# Reading an Interface on HxsD: Charge, Size and Fit Across Two Helices

The target is the His-Xaa-Ser system protein HxsD from Kosakonia, shown here as a sequence that may be one domain of the whole protein.

Target sequence: MNYINRISSNPWDYTLYQIIDGGFVLKVIFSEGVYKVDIERYFLFAADEIIKPLDAEYMKVLLESIRCDYARFQSQEITKESVSDWLCYCG

Starting binder sequence: SQAALDAAIASAVLKKIASEIEEVTKKTVEKYKGQLIDDDILEEMGQEARAEMIKIYAEKFKKEGYSEKVQELIFKNMKKIIKELILKFLNQ

Co-folded model of the target and the binder:
């Protein structure tokens, strides 16, 4: 069981969590289809894979990369249920 | 240009249904009264209000013959309007 803290977010865009003694979980909102439905996807990152987690321009570029090249990041995707257990524990 | 024409059509439709966008959004926000409003709840409000508008209008717009690009513009701009309305209603 890992504990995580929300360290930055922009509603309807992304939420970045830092794993205690670890890396990051990044929630990215994808807008899909004619109706622009929001799809939440979660990605696991090692600590050295997000080097400027509080820099807005850095995060904007990372989010664009994830949205434009989802296949590249798909191996890092985790389920919402995995993250929800952590969030409920931390409260 | 075609992009300008599509945007004009989408704008006219959004103006026509503006009262219902506002009413659906207000009802959605009212359902969350008394709750601590964090970014996750904001996202949920937005998704819920948009889901209701899709339910009301998606088949209607298709039946009225709007192109897929015009429909995409309507729902894209509606998403922005709903976000603004949520923040407005929460600040009252």
């Amino acid at each position: 069981m890992n504990y995580i803290n929300r360290i930055s977010s922009n509603p309807w865009d992304y939420t970045l969590y830092q794993i205690i003694d670890g890396g990051f979980v990044l929630k990215v909102i994808f807008s899909e289809g004619v109706y622009k439905v929001d799809i939440e996807r979660y990605f696991l990152f090692a600590a050295d894979e997000i080097i400027k987690p509080l820099d807005a321009e850095y995060m904007k570029v990372l989010l664009e990369s994830i949205r434009c090249d989802y296949a590249r990041f798909q191996s890092q995707e985790i389920t919402k249920e995995s993250v929800s257990d952590w969030l409920c524990y931390c409260g | 240009s075609q992009a300008a024409l599509d945007a004009a059509i989408a704008s006219a439709v959004l103006k026509k249904i503006a009262s219902e966008i506002e009413e659906v959004t207000k009802k959605t926000v009212e359902k969350y009264k008394g709750q601590l409003i964090d970014d996750d709840i904001l996202e949920e409000m937005g998704q819920e209000a948009r889901a209701e508008m899709i339910k009301i209008y998606a088949e209607k717009f298709k039946k009225e013959g709007y192109s897929e690009k015009v429909q995409e513009l309507i729902f894209k701009n509606m998403k922005k309007i709903i976000k603004e309305l949520i923040l407005k209603f929460l600040n009252q």

The structures described here are computed models, and whether a replacement raises, lowers or preserves binding is likewise a computed judgment, not a measurement.

## The Pro11–Trp12 loop

The first design combines L42F and K83D. Leu42, on the binder's helix 2, lies against the target's loop residues Pro11 and Trp12, and its backbone hydrogen-bonds to Trp12. Lys83, on helix 3, rests against the same Trp12 from the other helix. The L42F/K83D variant is predicted to lose a great deal of affinity for the target, so the starting design remains the running best. The model gives no reliable placement of the binder, and hence no new contacts to read. One plausible factor is that aspartate reverses the charge at position 83 and is shorter than lysine, but the pair does not show which replacement does the harm.

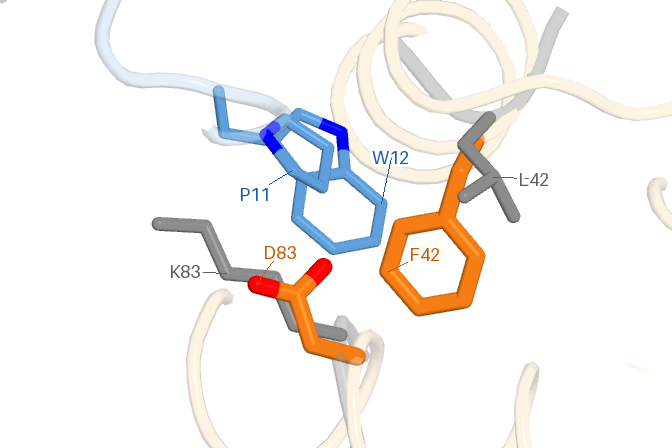
L42F and K83D beside the target's Pro11 and Trp12, with the old side chains in gray, the new ones in orange and the target's residues in blue; the variant is laid onto the earlier design's pose. The close-ups each come from a single predicted structure, whose polar contacts are dashed; the text goes by what most predictions agree on, which may be fewer bonds.

The next design joins L42F to A58I. Leu42 has the loop contacts just described, while Ala58, further along helix 2, touches the target's Tyr35. The binder bearing both replacements is predicted to underperform the running best, which stays unchanged. Phe42 still covers Pro11 and Trp12, but the backbone hydrogen bond to Trp12 is gone. Ile58 keeps its contact with Tyr35. Elsewhere, the binder's Asp38 gains a salt bridge with the target's Arg6 and the binder's Asp40 a hydrogen bond to Tyr17, while the binder's Lys79 loses its hydrogen bond to Ser31. Both new side chains are bulkier than the old ones, which may disturb a close fit, though their separate effects remain unknown.

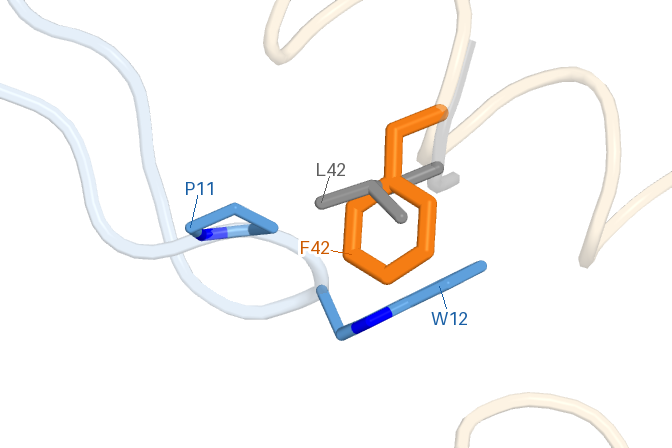
L42F next to the target's Pro11 and Trp12.

L42K is now tested alone, placing a charged, flexible chain where leucine meets Pro11 and Trp12. The effect of L42K on binding is predicted to be roughly neutral, and leucine is retained in the running best. Lys42 touches the same two loop residues, and the backbone hydrogen bond to Trp12 persists. The long carbon chain of lysine can probably stand in for leucine's greasy surface here.

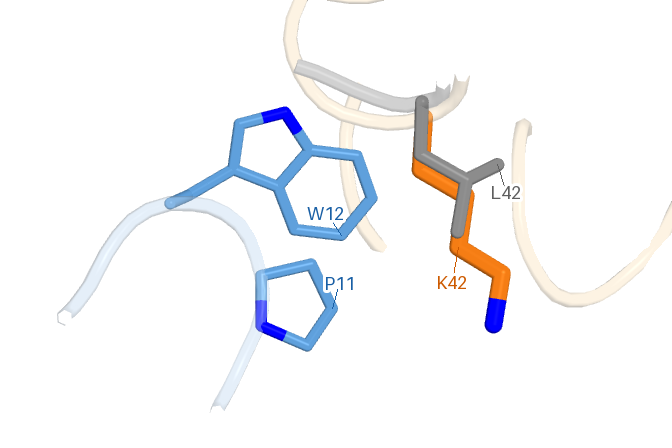
L42K next to the target's Pro11 and Trp12.

D39L replaces an acidic residue near the start of helix 2. Asp39 hydrogen-bonds to the target's Ser9 and lies against Pro11. The D39L variant is predicted to keep about the affinity of the running best, and it is not carried forward. Leu39 gives up the hydrogen bond to Ser9 but reaches Arg6, Pro11 and Thr15. The neighboring Glu43 gains a backbone hydrogen bond to Trp12 and loses its contact with Pro11. The likely reading is an even trade, with nonpolar contact replacing a polar one.

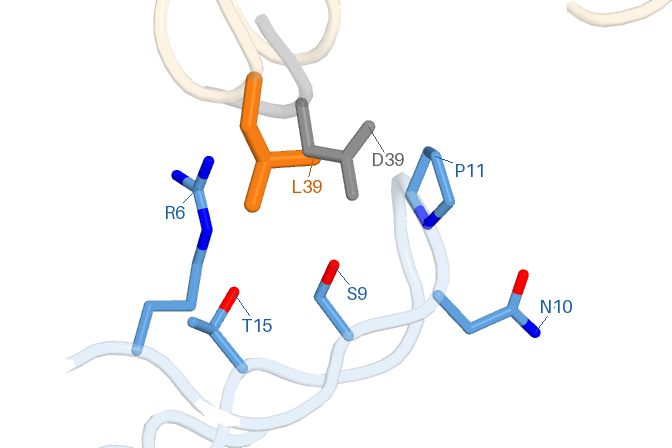
D39L among the target's Arg6, Ser9, Asn10, Pro11 and Thr15.

## The acidic strand position Asp38 and its neighbors

The next design pairs R50G with K83E. Arg50, on helix 2, forms a salt bridge with the target's Asp38, a strand residue; Lys83, on helix 3, lies against Trp12. The binder bearing R50G and K83E is predicted to underperform the running best by a wide margin, and neither replacement is kept. No dependable pose emerges, so the new contacts are unknown. Glycine offers no side chain to the target, and glutamate puts a negative charge where lysine had a positive one. Either could contribute, and the pair cannot apportion the loss.

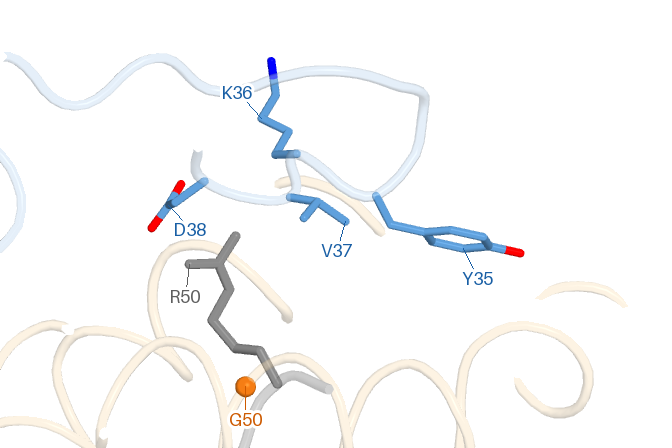
R50G facing the target's Tyr35, Lys36, Val37 and Asp38.

K79L changes a single residue of helix 3. Lys79 hydrogen-bonds to the target's Ser31 and forms a salt bridge with Asp38, linking two strand positions. The effect of K79L on binding is predicted to be strongly detrimental, and Lys79 stays. The model cannot place this variant with any assurance. Because only one residue changes, the loss can be assigned to it: leucine can supply neither the positive charge nor the hydrogen bond, which probably leaves Asp38 and Ser31 poorly served.

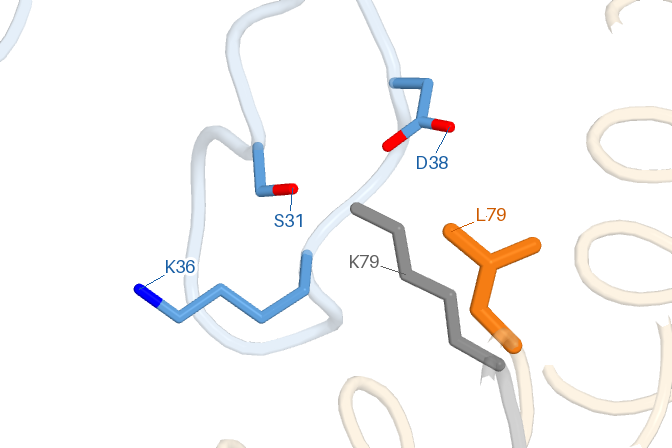
K79L near the target's Ser31, Lys36 and Asp38.

The following design brings Q71M and K79I together, both on helix 3. Gln71 makes only slight contact with the target's Val34, while Lys79 holds Ser31 and Asp38 as before. The Q71M/K79I variant is predicted to lose much of its affinity for the target, and the running best is unchanged. Again there is no trustworthy arrangement to examine. Isoleucine, like leucine, lacks the charge and polarity of Lys79, a likely contributor to the loss; the share due to Q71M is unresolved.

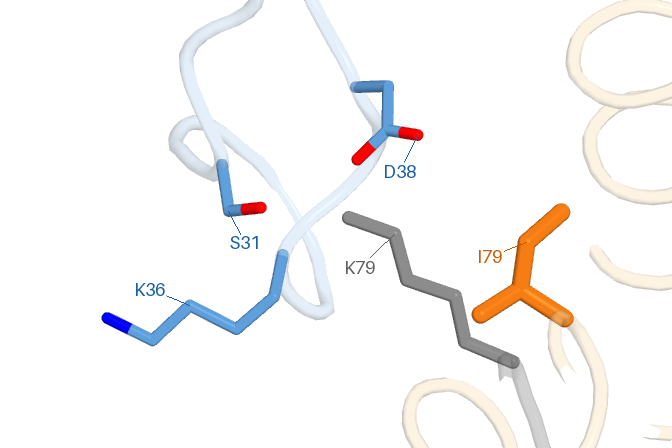
K79I near the target's Ser31, Lys36 and Asp38.

Q71G and E72R occupy adjacent positions on helix 3. Gln71 brushes the target's Val34, and Glu72 lies along the strand residue Lys36 and forms a salt bridge with it. The binder bearing Q71G and E72R is predicted to fall far behind the running best, so both original residues remain. The computed pose is too uncertain to interpret. Arginine would bring a positive charge toward the positive Lys36, a probable source of repulsion, but the glycine may also matter.

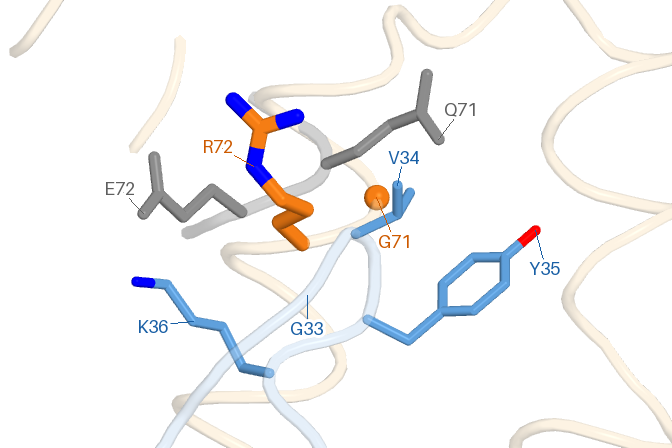
E72R and Q71G near the target's Gly33, Val34, Tyr35 and Lys36.

R50H and A58G come together on helix 2. Arg50 has its salt bridge with the target's Asp38, and Ala58 touches Tyr35 in the adjoining loop. The effect of this pair on binding is predicted to be favorable, and the variant carrying both becomes the running best. The side chain of His50 now hydrogen-bonds to the backbone of Tyr35, and the backbone of Gly58 also hydrogen-bonds to Tyr35. On helix 3, the binder's Lys79 now lies against Asp38, and Lys83 forms a new salt bridge with it. Removing Arg50 may leave Asp38 more open to these lysines, though the credit belongs to the pair and cannot be divided.

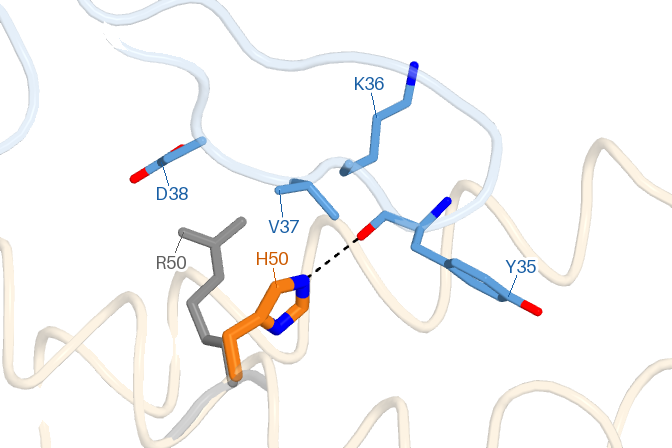
R50H facing the target's Tyr35, Lys36, Val37 and Asp38.

K83R is made on that new background. Lys83 now touches Trp12 and forms a salt bridge with the target's Asp38. The K83R variant is predicted to gain affinity for the target, and Arg83 joins His50 and Gly58 in the running best. Arg83 keeps both contacts, Trp12 and Asp38, so the list of partners does not explain the gain. Arginine's broad, flat charged group may simply suit an aromatic ring and an acid side by side.

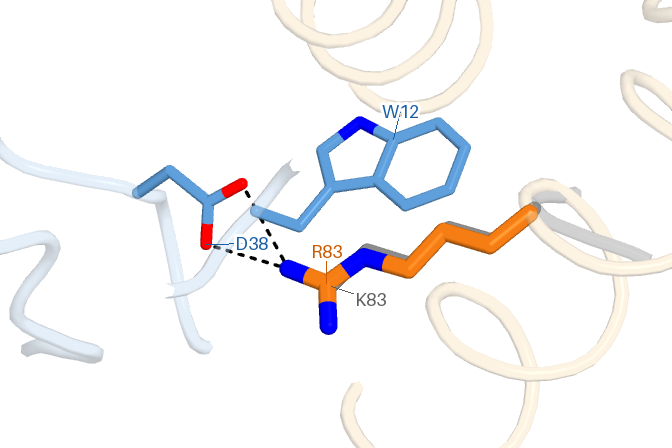
K83R between the target's Trp12 and Asp38.

## Lys36 and the outer face of helix 3

E72Y returns to the residue facing Lys36. In the running best, Glu72 touches the target's Val34 and Lys36 and keeps its salt bridge with Lys36. The binder bearing E72Y is predicted to underperform the running best, and glutamate is retained. Tyr72 still lies against Lys36 but loses the salt bridge and the contact with Val34. The binder's Glu43 moves onto Ile29 and off Pro11, and Lys79 no longer touches Asp38. Tyrosine has an aromatic ring but no negative charge to pair with Lys36, the likely weakness of this replacement.

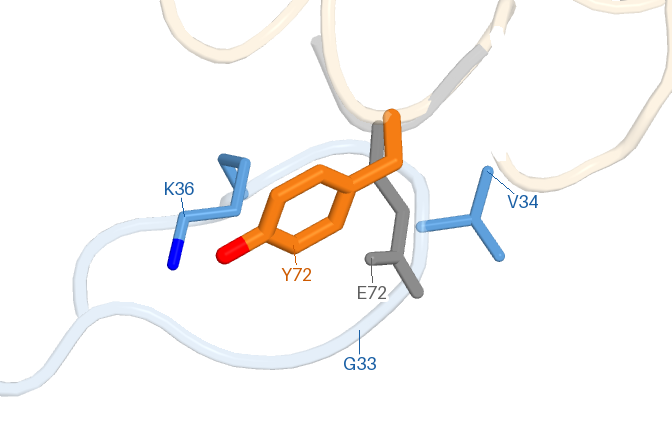
E72Y near the target's Gly33, Val34 and Lys36.

The next design combines K76L and I82M on helix 3. Lys76 is only marginally in touch with the target's Lys36, and Ile82 has no lasting contact with the target. The effect of K76L and I82M on binding is predicted to be about neutral, and neither enters the running best. Leu76 settles against Lys36, Met82 remains without a target partner, and the binder's Lys79 loses its contact with Asp38. Taking a positive charge away from Lys36 might help a little, but any such benefit does not show in the overall result.

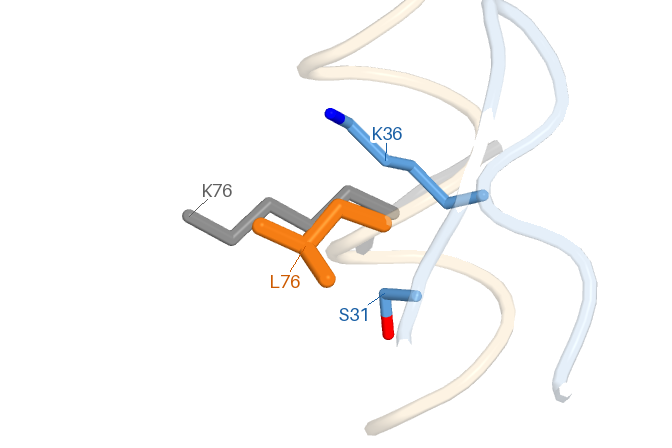
K76L near the target's Ser31 and Lys36.

## Helix 2 between Asp38 and Glu40

Q47L on helix 2 is paired with F75M on helix 3. Gln47 touches the target's Asp38, and Phe75 lies against Tyr35. The Q47L/F75M variant is predicted to lose much of its affinity for the target, leaving the running best as it was. The binder shifts on the target. Leu47 now meets Trp12, Ile29 and Glu40, and Met75 still touches Tyr35. The binder's Asp40 gains a hydrogen bond to Tyr17, while its Glu44 comes close to the like-charged Glu40 of the target and forms a salt bridge with the target's Lys80. Asp39 loses both Ser9 and Pro11, and Leu42 loses Pro11. These lost loop contacts may underlie the decline, but nothing separates the two replacements.

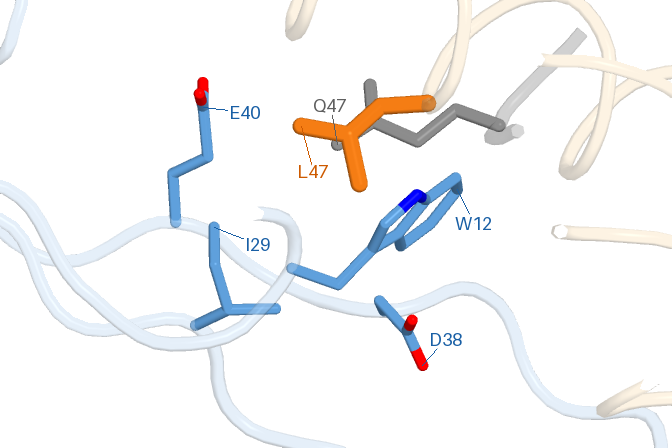
Q47L near the target's Trp12, Ile29, Asp38 and Glu40.

L42K and K76L are now combined. Leu42 contacts Pro11 and Trp12 and has its backbone hydrogen bond to Trp12, while Lys76 lies at the fringe of Lys36. The binder bearing L42K and K76L is predicted to perform much like the running best, which does not change. Lys42 preserves all of leucine's contacts, and Leu76 rests against Lys36. The binder's Lys62 gains a hydrogen bond to Tyr35, and its Ile86 now touches Trp12. These additions do not translate into a clear predicted gain, and the contacts do not say why.

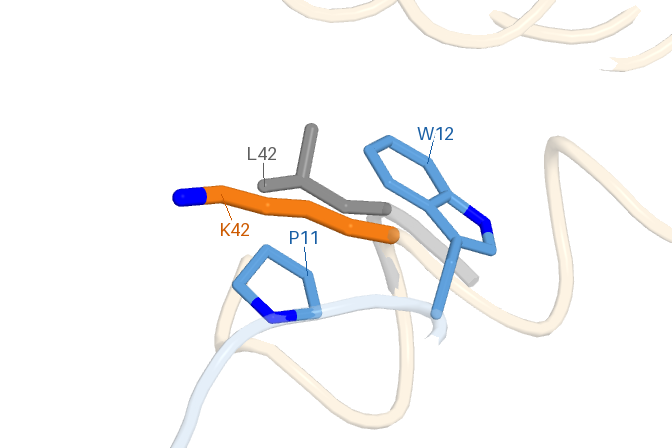
L42K next to the target's Pro11 and Trp12.

I82M is examined alone. Ile82, on helix 3, has no lasting contact with the target. The effect of I82M on binding is predicted to be close to neutral, and isoleucine remains. Met82 has no target partner either. Swapping one nonpolar residue for another away from the contact surface probably gives the target little to notice.

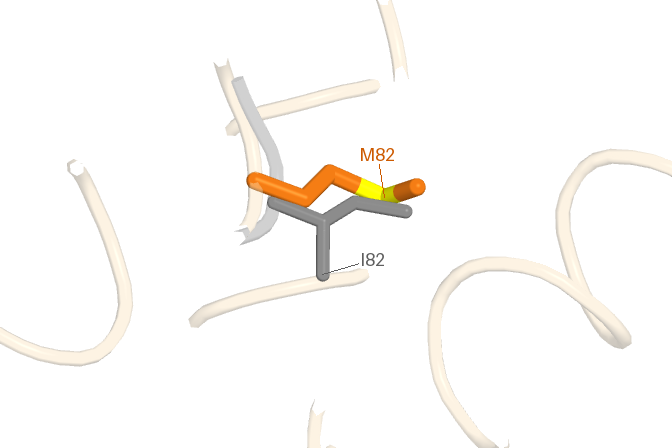
I82M on helix 3, with no target residue close enough to be drawn.

L42K is also tried alone on the current background, where Leu42 still covers Pro11 and Trp12 and its backbone still bonds to Trp12. The L42K variant is predicted to keep approximately the affinity of the running best, and leucine stays. Lys42 reproduces those contacts. The binder's Ile86 reaches Trp12, while Gly58 loses its backbone hydrogen bond to Tyr35. As before, lysine's carbon chain likely makes up for leucine's nonpolar surface.

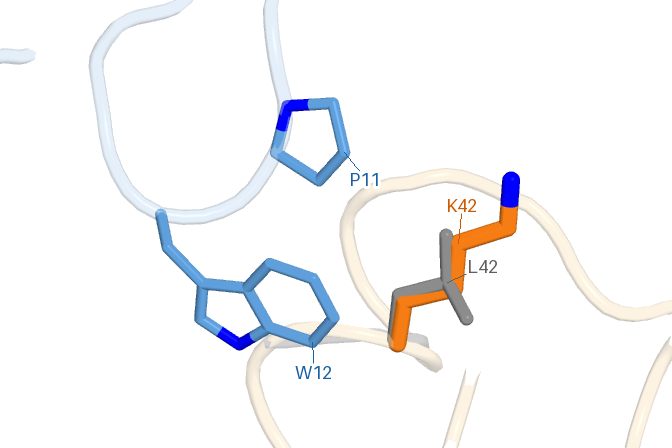
L42K next to the target's Pro11 and Trp12 on the current background.

Q47K puts a positive charge on helix 2 where Gln47 touches the target's Asp38. The binder bearing Q47K is predicted to perform about as well as the running best, and glutamine is kept. Lys47 still touches Asp38 and adds a salt bridge with the target's Glu40. Lysine's charge suits this acidic pair of strand residues, yet the extra salt bridge brings no clear advantage; such exposed pairings often pay a cost in lost water contacts.

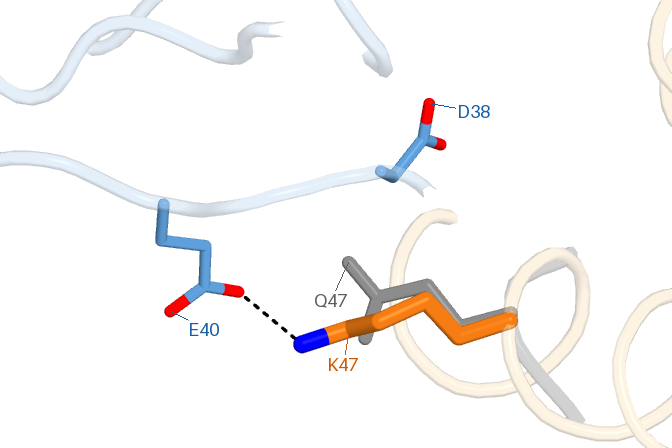
Q47K near the target's Asp38 and Glu40.

## The Val34–Tyr35 loop

L42F returns, now with I54W. Leu42 has its usual contacts at Pro11 and Trp12, and Ile54, in the middle of helix 2, lies against the target's Tyr35. The effect of L42F and I54W on binding is predicted to be severely detrimental, and neither is carried forward. The model finds no convincing pose for the variant. Tryptophan is much larger than isoleucine and may not fit beside Tyr35, but the accompanying phenylalanine prevents a firm assignment.

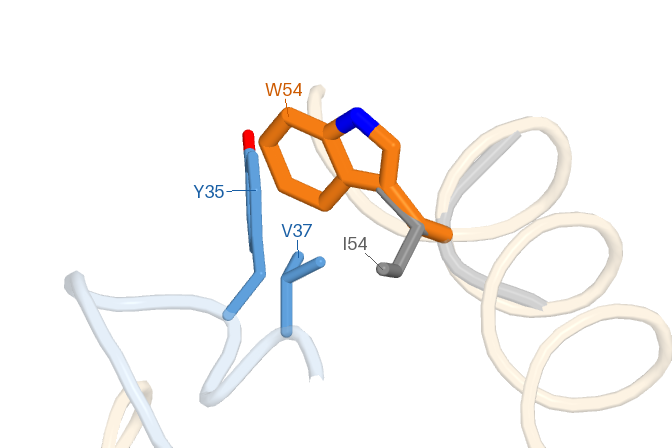
I54W near the target's Tyr35 and Val37, laid onto the earlier design's pose.

The last design joins E22A on helix 1 to E68V on helix 3. Glu22 has no lasting contact with the target, whereas Glu68 touches Val34. The E22A/E68V variant is predicted to keep roughly the affinity of the running best, which therefore stands. Ala22 remains away from the target, and Val68 makes only fleeting contact with Val34. The binder's Glu72 also loses its salt bridge with Lys36. The contacts alone would suggest some loss, so they do not explain the near-even result.

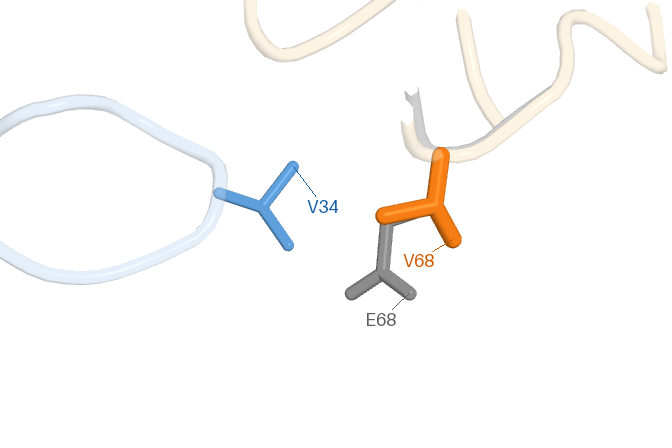
E68V near the target's Val34.

The overall best design is thus the start with R50H, A58G and K83R, and it is predicted to bind far better than the starting design.

Final binder sequence: SQAALDAAIASAVLKKIASEIEEVTKKTVEKYKGQLIDDDILEEMGQEAHAEMIKIYGEKFKKEGYSEKVQELIFKNMKKIIRELILKFLNQ

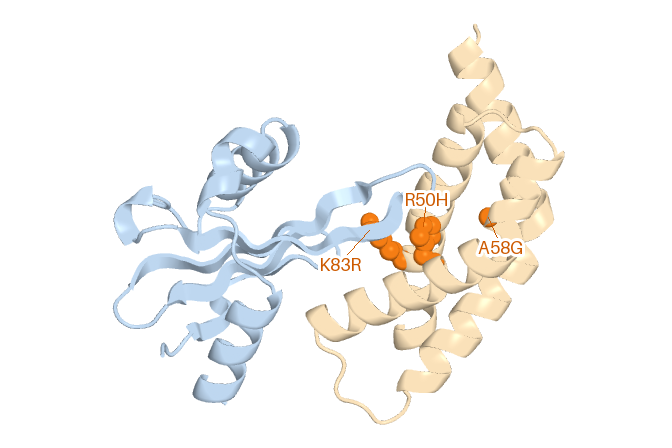
The whole final complex, with the target in pale blue, the binder in pale orange and the side chains that differ from the start as orange spheres.

## What this target asks of a binder

The predictions favor a binder that sets two helices against the target and matches its charges locally. The clearest requirement is at position 79, where lysine serves Ser31 and Asp38. Leucine alone is predicted to be very costly there, and isoleucine fares no better in its pair. Position 83 favors a positive residue that can meet both Trp12 and Asp38, with arginine ahead of lysine in the improved background. Acidic residues at 83 appear only in pairs that fail badly in the predictions, so they are best avoided, with that reservation.

Position 72 favors glutamate opposite Lys36. Tyrosine alone is predicted to be worse, and arginine belongs to a much poorer pair. At 50 and 58, histidine and glycine together are favored beside Tyr35, though their separate contributions are unknown.

Against Pro11 and Trp12, position 42 accepts leucine or lysine. Phenylalanine appears only in losing combinations, which makes it suspect but not proven harmful. Position 39 tolerates aspartate or leucine, and position 47 glutamine or lysine; leucine at 47 is tested only in the poor pair with F75M. Near Tyr35, isoleucine at 54 and phenylalanine at 75 are sensible to keep, since their replacements fare badly in company, without proof of which partner is at fault. Position 82 accepts either nonpolar residue tried, so effort is better spent where side chains meet the target.